The target is a Nitrosopumilus output domain-containing protein from the TACK group.

Target sequence: MENYTVKRALVAVIIERTLNEFGKAEYREVENRLESEYGIYFTDCLENPEYFKRVIQDIYGNAHKQILEKINDYLGELREQKDYSDFIKILEHTN

Starting antibody Fv, with each chain numbered sequentially: VH: QVQLVESGGGVVKPGGSLRVSCVVSGFTFSSYLMHWVRQAPGKGLEWVSSIAIYGDLKNYAESVKGRFTISRDNAKNSLYLQMNSLRAEDTAVYYCARYRELKNGILVMDPWGQGTLVTVSS VL: QAVVTQPPSVSGAPGQRVIISCTGSGSDNFADAKVHWYQQLPGTAPKLLIYGNSYRASGVPDRFSGSKSGTSASLAITGLQAEDEADYYCQSRGEGGTYVFGGGTKLTVL

A model of the two together, with the target as the first chain:
Amino acid sequence: MENYTVKRALVAVIIERTLNEFGKAEYREVENRLESEYGIYFTDCLENPEYFKRVIQDIYGNAHKQILEKINDYLGELREQKDYSDFIKILEHTN
Amino acid sequence: QVQLVESGGGVVKPGGSLRVSCVVSGFTFSSYLMHWVRQAPGKGLEWVSSIAIYGDLKNYAESVKGRFTISRDNAKNSLYLQMNSLRAEDTAVYYCARYRELKNGILVMDPWGQGTLVTVSS
Amino acid sequence: QAVVTQPPSVSGAPGQRVIISCTGSGSDNFADAKVHWYQQLPGTAPKLLIYGNSYRASGVPDRFSGSKSGTSASLAITGLQAEDEADYYCQSRGEGGTYVFGGGTKLTVL
């Protein structure tokens, strides 16, 4: 339980840092869309990767792949843990 | 004119089921996350449930999980709450509310319907 | 488990100032979240009063004001009038896409 709470927080920080690197306006638009459409926040993305993916695909188009690459880079060796690997698998799944 | 109209309230015995509905008009229903909020007689507001714009992400208060199901039919401009295994403490006025963006990107519950009364009594 | 606490009642005479507090506990979310205030007149549905801690909803007089600092938010009503007699609820976010209302405060105008 507490380890999952830490994982939720870490994923939120990684997402926020990544999006801010690509632009504050888009960061705020992602934040708004997560809340307005799904009622979720960056701290909810670990357990809601499908909805986070939809939002970044819609806002960034093909550039969302660069977002995913950066998130993957920030996770680093943490990807060996199941919760993080499951999260990344869903984000990287092509439709 | 934005309108939200709840219906389907009534008297039901403990352990029974009831479905309440909210029909909306005056806005593009499919663009808005929706809430159910309830108020027991003489008591405060309690958030019950929300549903995302496509109906695929749903959240519930712990007090109703496993017993209540929120749903929506965007083609009919309708929001639903299926209430099963009803208990006396579920007695309340049930409101639907639209989750909308105001200036500065801030999301609020606005407006609310007038509510429909559900009474769980033996 | 997020809990939002309000005094059950406050009172004041016409023309006076009253403050209704809203305090979050049991969750880290309240300190970082926006707080909204709803007014419920007797026999009616709640209506948005203050949003985003301090912005007034359309048509709300400037004698209503909101503020927030850390785990505490406040609704202040100055120049108290008889029509202000109502129940007031603060609302914030909970965890995991959930929402939390305070227990409500009944304002009596003496």

Nothing here has been assayed: all structures and effects on binding are model predictions.

The first candidate, light Arg93Tyr/Gly96Tyr, is predicted to bind much more weakly than the starting design, which remains the template. In the template's CDR-L3, Arg93 lies against target Tyr41, while Gly96 only grazes target Arg8 and Asp44. The candidate has no reliable modelled pose, so neither tyrosine can be singled out.

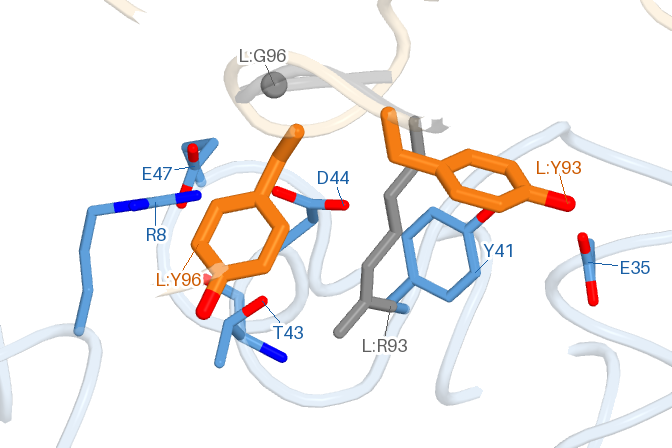
Light Arg93Tyr/Gly96Tyr laid onto the template's pose near target Arg8, Tyr41 and Asp44, with old side chains gray, new ones orange and target residues blue. Dashes in these pictures mark polar contacts in a single prediction; the discussion ignores those that don't recur across predictions.

With light Gly96Phe alone, predicted affinity increases. Glycine has no side chain to offer, whereas the phenyl ring packs against target Tyr4, Arg8 and Glu47, and the residue's backbone hydrogen-bonds to target Asp44. The ring probably covers surface that was going unused, including the hydrocarbon stems of the charged side chains. This candidate becomes the template.

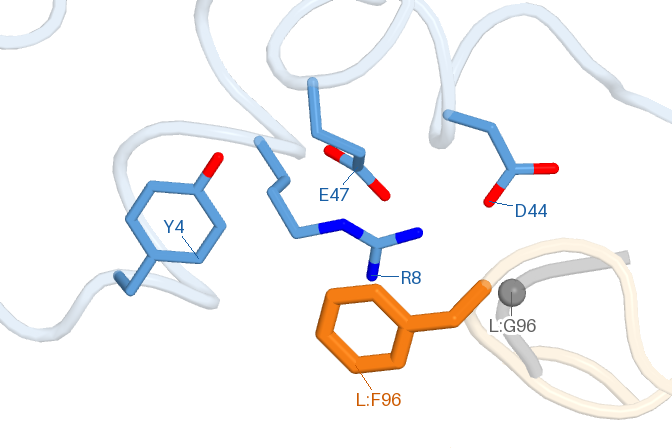
Light Gly96Phe with target Tyr4, Arg8, Asp44 and Glu47.

Heavy Ala52Val/Leu57Ile is predicted to be strongly deleterious. Both original CDR-H2 residues rest on target Tyr38, and Leu57 also meets target Tyr51. The substitutions keep the hydrophobic character but branch next to the backbone, which may crowd a close fit around Tyr38. No dependable pose emerges to check this.

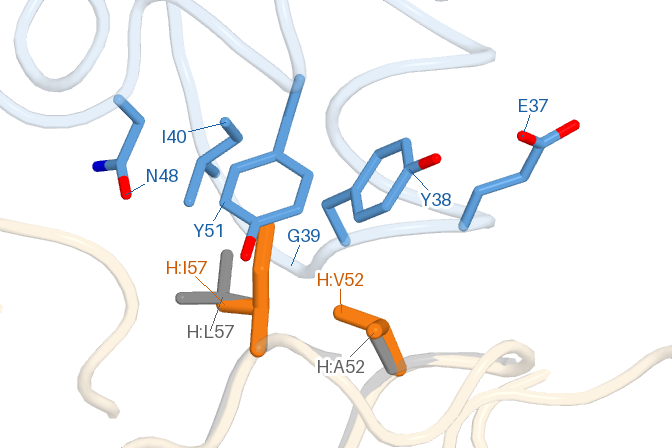
Heavy Ala52Val/Leu57Ile laid onto the template's pose near target Tyr38 and Tyr51.

Predicted affinity also decreases sharply for heavy Leu107Ile/light Arg93Pro. In the template, Leu107 of CDR-H3 sits against target Glu35 and Ser36. Isoleucine changes the shape presented there, while proline removes the long side chain that reaches target Tyr41 and constrains the CDR-L3 backbone. Either could matter, and the model cannot place the candidate with confidence.

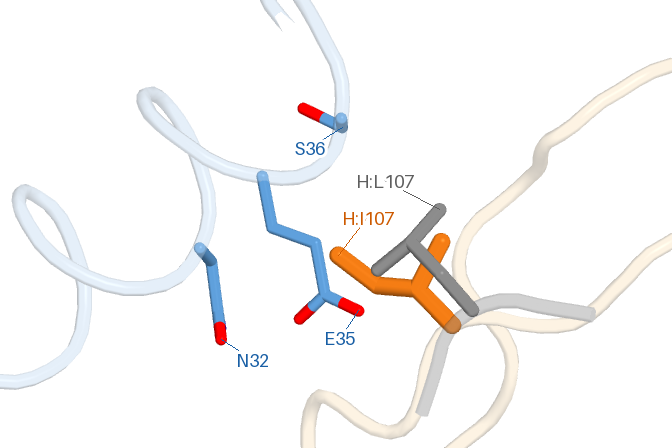
Heavy Leu107Ile with target Asn32, Glu35 and Ser36.

The candidate heavy Ile53Phe/Asp56Tyr is predicted to bind far more weakly. Ile53 packs against target Glu37, and their backbones are hydrogen-bonded. Asp56 contacts target Tyr51, hydrogen-bonds to it through its own backbone and forms a salt bridge with target Arg54. The new pose is uncertain, but tyrosine cannot supply that charge pair, and the added rings may disturb the loop.

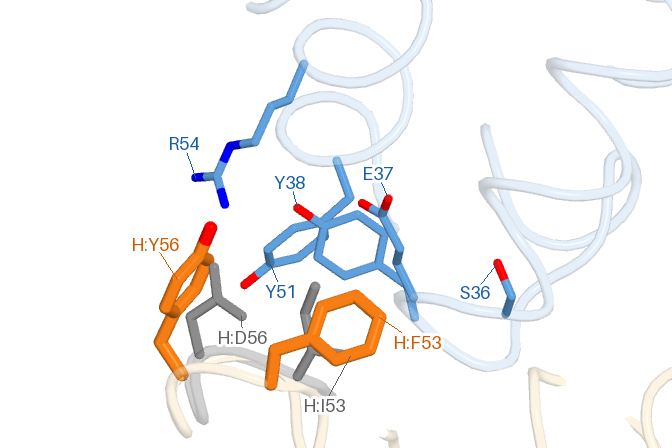
Heavy Ile53Phe/Asp56Tyr laid onto the template's pose near target Glu37, Tyr51 and Arg54.

Heavy Leu107Trp is predicted to be deleterious. Tryptophan keeps leucine's packing against target Glu35 and Ser36 and adds a hydrogen bond to target Asn32. However, the backbone hydrogen bonds from heavy Gly105 to target Asn32 and from light Phe96 to target Asp44 disappear. The indole may be too bulky to settle here without shifting its surroundings, and its new bond brings no net benefit.

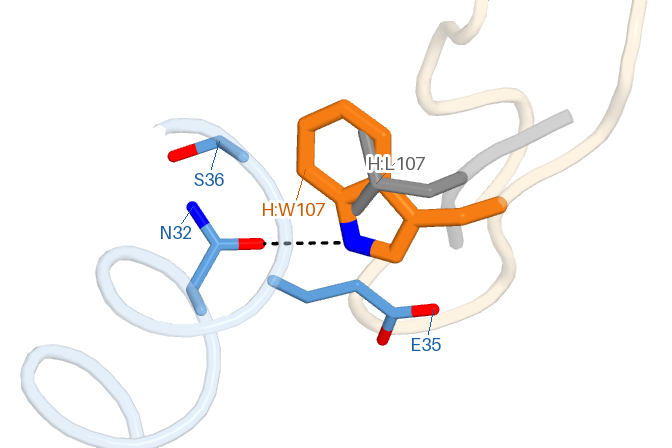
Heavy Leu107Trp with target Asn32, Glu35 and Ser36.

For heavy Leu33Phe/Tyr54Phe, predicted affinity decreases greatly. Leu33, in CDR-H1, packs against target Tyr38, while Tyr54 only brushes target Tyr38 and Arg54. Crowding by a ring at position 33 seems a likelier cause than the loss of a peripheral hydroxyl, but there is no trustworthy pose, and the substitutions are not tested apart.

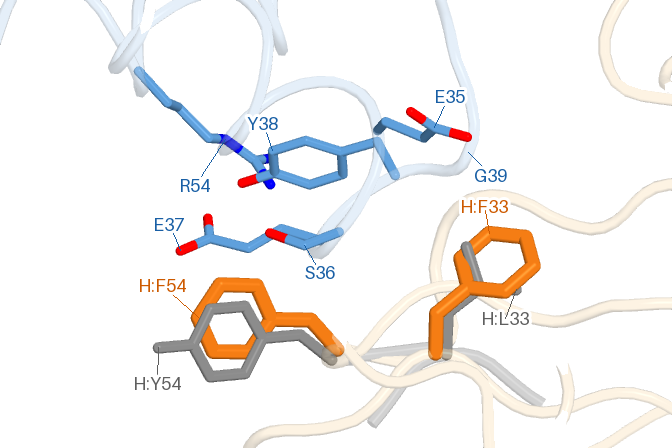
Heavy Leu33Phe/Tyr54Phe with target Glu37, Tyr38 and Arg54.

Heavy Leu33Ile/Asp56Lys is predicted to bind much more weakly. The first substitution reshapes a side chain beside target Tyr38 without enlarging it. The second replaces the acidic partner of target Arg54 with a positive charge. Repulsion is a plausible explanation, although the candidate yields no reliable pose to show it.

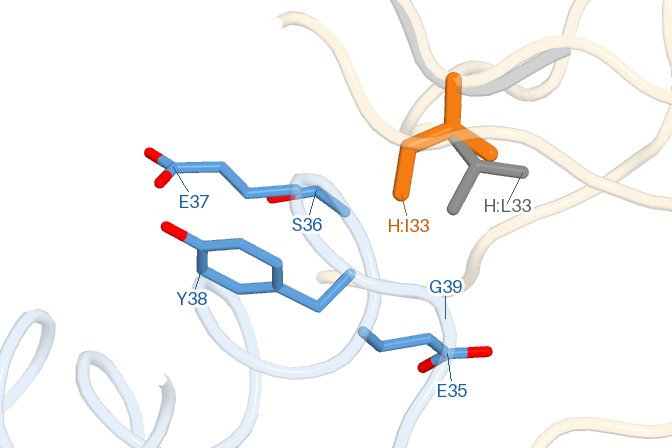
Heavy Leu33Ile laid onto the template's pose near target Ser36, Glu37 and Tyr38.

Predicted affinity decreases with heavy Tyr99His/light Asp28Ser. Tyr99, in CDR-H3, both packs against target Glu35 and hydrogen-bonds to it. The shorter histidine keeps only the packing, though heavy Glu101 gains a hydrogen bond to target Asn32. Light position 28 has no persistent target contact before or after, so the lost bond to Glu35 is the more likely cause.

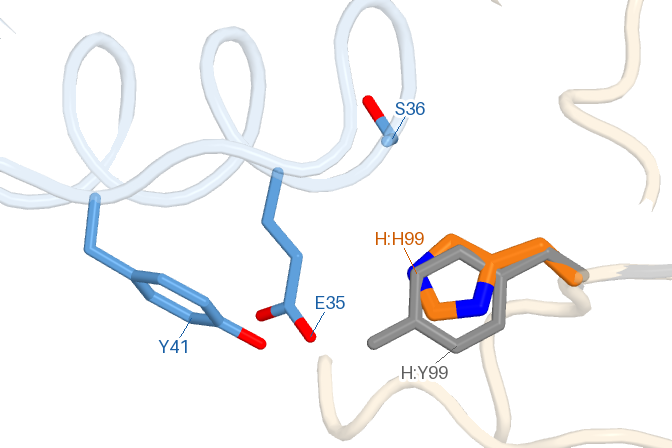
Heavy Tyr99His with target Glu35, Ser36 and Tyr41.

The pair heavy Asp56Trp/light Asn29Glu is predicted to be highly deleterious. Tryptophan puts a large neutral ring where aspartate pairs with target Arg54, and glutamate adds charge at a CDR-L1 position that only skims target Thr43. The pose is unresolved, but the result again fits a need for the salt bridge.

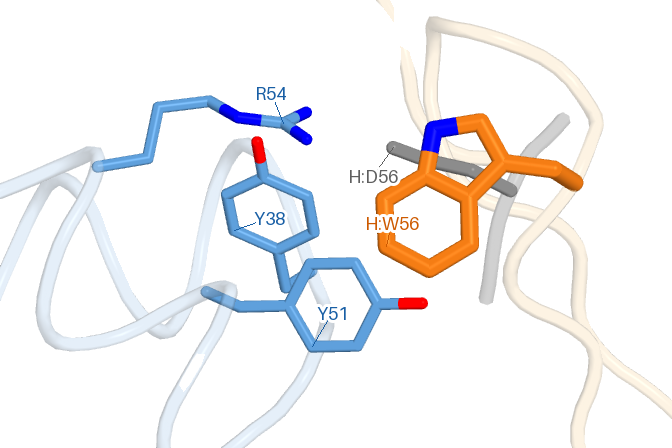
Heavy Asp56Trp laid onto the template's pose near target Tyr38, Tyr51 and Arg54.

Heavy Tyr99Phe/light Arg93Thr is predicted to bind far more weakly. Phenylalanine lacks the hydroxyl that tyrosine offers target Glu35, and threonine is probably too short to lie along target Tyr41 as arginine does. With no credible pose, the cost cannot be divided between them.

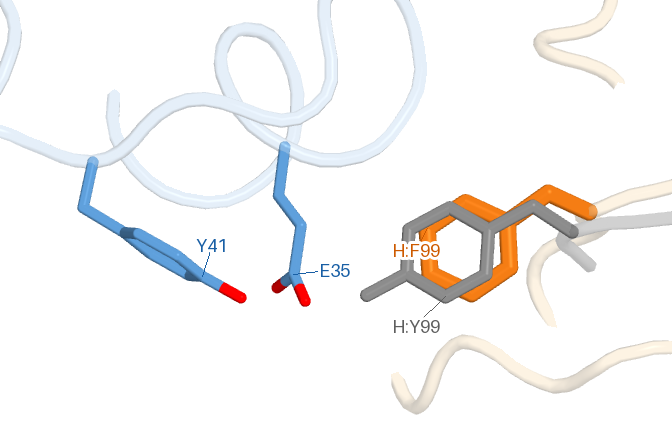
Heavy Tyr99Phe with target Glu35 and Tyr41.

A large decrease in predicted affinity follows heavy Leu57Arg/Tyr99Trp. Arginine brings a charge to the spot where leucine packs against target Tyr38 and Tyr51. Tryptophan can donate a hydrogen bond, but from a different geometry than the tyrosine that engages target Glu35. Both are possible liabilities, and the model settles on no pose.

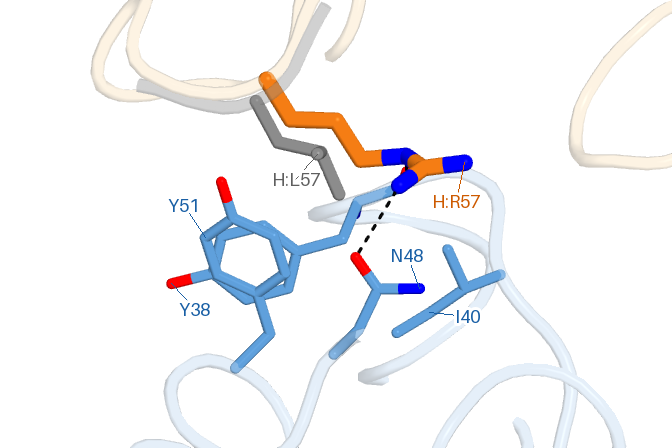
Heavy Leu57Arg with target Tyr38, Ile40, Asn48 and Tyr51.

Heavy Leu107Tyr/light Arg93Tyr is predicted to be strongly deleterious. It exchanges the side chains facing target Glu35, Ser36 and Tyr41 for phenol rings, and no reliable pose results. Every candidate lacking light Arg93 fares this badly, which suggests that its length or charge matters, although each also carries another substitution.

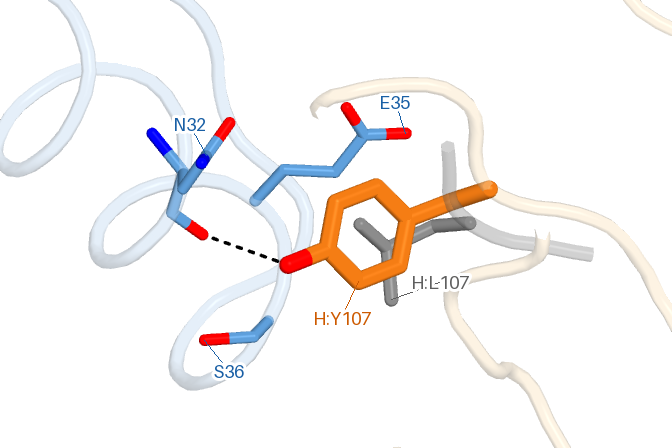
Heavy Leu107Tyr with target Asn32, Glu35 and Ser36.

With light Phe96Asn, the antibody is predicted to bind more weakly. Asparagine retains the backbone hydrogen bond to target Asp44 and adds a bond to target Arg8, but gives up the ring's packing against target Tyr4, Arg8 and Glu47. Covering this patch appears to be worth more than a polar contact with it.

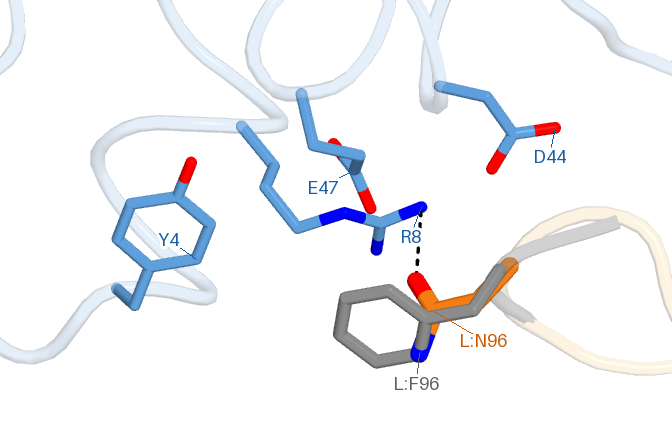
Light Phe96Asn with target Tyr4, Arg8, Asp44 and Glu47.

Heavy Leu33Ile/Leu107Phe is predicted to bind more tightly. Ile33 keeps leucine's contact with target Tyr38 and extends it to target Ser36 and Glu37, while Phe107 still packs against target Glu35 and Ser36. Heavy Glu101 gains a hydrogen bond to target Asn32. Meanwhile, hydrogen bonds are lost between heavy Gly105 and target Asn32, light Phe96 and target Asp44, and light Tyr99 and the backbone of target Gly39.

Better packing may outweigh these losses, though neither substitution can take the credit alone. Leu107Trp loses the same Gly105 and Phe96 bonds, so their loss does not by itself decide the outcome. The tolerance of Ile33 here also points to Asp56Lys as the problem in their earlier pairing. This candidate becomes the template.

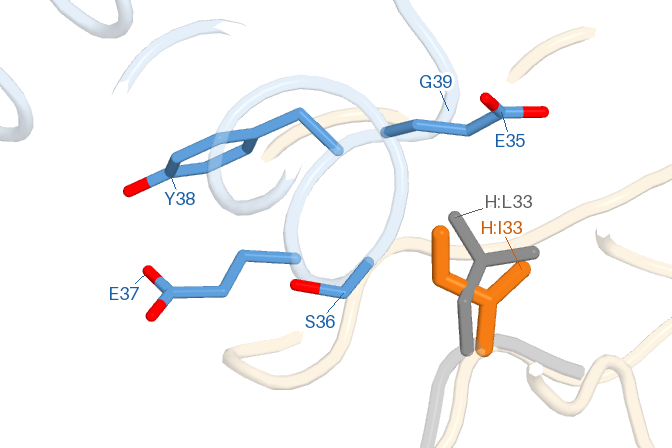
Heavy Leu33Ile with target Glu35, Ser36, Glu37, Tyr38 and Gly39.

Heavy Tyr54Arg/light Tyr99Arg is predicted to be beneficial. In the template, heavy Tyr54 makes only glancing contact with target Glu37, Tyr38 and Arg54, and light Tyr99 with target Gly39. Heavy Arg54 now forms a salt bridge with target Glu37, light Arg99 hydrogen-bonds to the backbone of target Gly39, and light Phe96 regains its backbone bond to target Asp44. Long, flexible donors seem to suit these exposed acceptors, though their separate contributions are unknown. Both substitutions are kept.

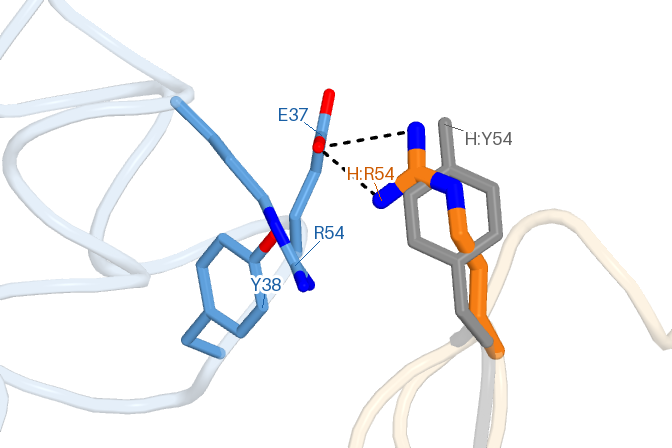
Heavy Tyr54Arg with target Glu37, Tyr38 and Arg54.

This is the best design of the run. It carries heavy Leu33Ile/Tyr54Arg/Leu107Phe and light Gly96Phe/Tyr99Arg, has a confidently modelled interface, and is predicted to bind much more tightly than the starting design.

Final sequence: VH: QVQLVESGGGVVKPGGSLRVSCVVSGFTFSSYIMHWVRQAPGKGLEWVSSIAIRGDLKNYAESVKGRFTISRDNAKNSLYLQMNSLRAEDTAVYYCARYRELKNGIFVMDPWGQGTLVTVSS VL: QAVVTQPPSVSGAPGQRVIISCTGSGSDNFADAKVHWYQQLPGTAPKLLIYGNSYRASGVPDRFSGSKSGTSASLAITGLQAEDEADYYCQSRGEFGTRVFGGGTKLTVL

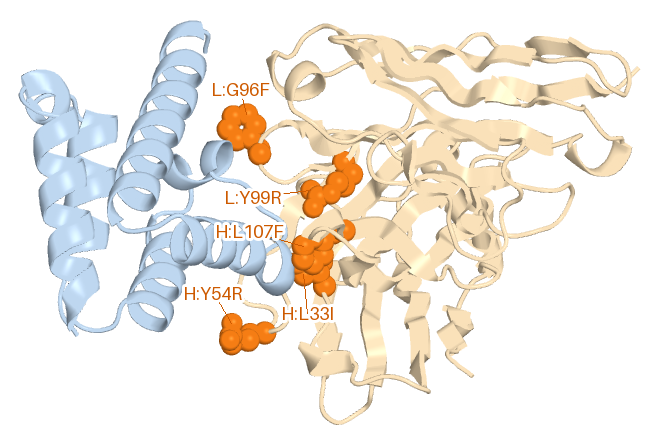
The whole final complex, with the target pale blue, the binder pale orange and side chains that differ from the start as orange spheres.

On this target, the predictions favor close hydrophobic packing along the helical stretch from Asn32 to Tyr38. Heavy Ile33, Ala52 and Leu57 gather around target Tyr38, with Leu57 also reaching target Tyr51. Heavy Ile53 holds target Glu37 through packing and a backbone hydrogen bond, and heavy Phe107 covers target Asn32, Glu35 and Ser36. The patch formed by target Tyr4, Arg8 and Glu47 prefers phenylalanine at light 96 to glycine or asparagine, the clearest preference because it rests on single substitutions.

Around this packing, the predictions favor matched polar partners: aspartate at heavy 56 for target Arg54, arginine at heavy 54 for target Glu37, tyrosine at heavy 99 for target Glu35, and glutamate at heavy 101 for target Asn32. On the light chain, they favor arginine at 93 against target Tyr41 and at 99 toward the backbone of target Gly39.

They disfavor tryptophan at heavy 107 and trading the ring at light 96 for a small polar side chain. On the weaker evidence of paired substitutions, they also argue against removing the charge of heavy Asp56, replacing heavy Tyr99 or light Arg93, and adding bulk or charge to the heavy-chain residues that enclose target Tyr38.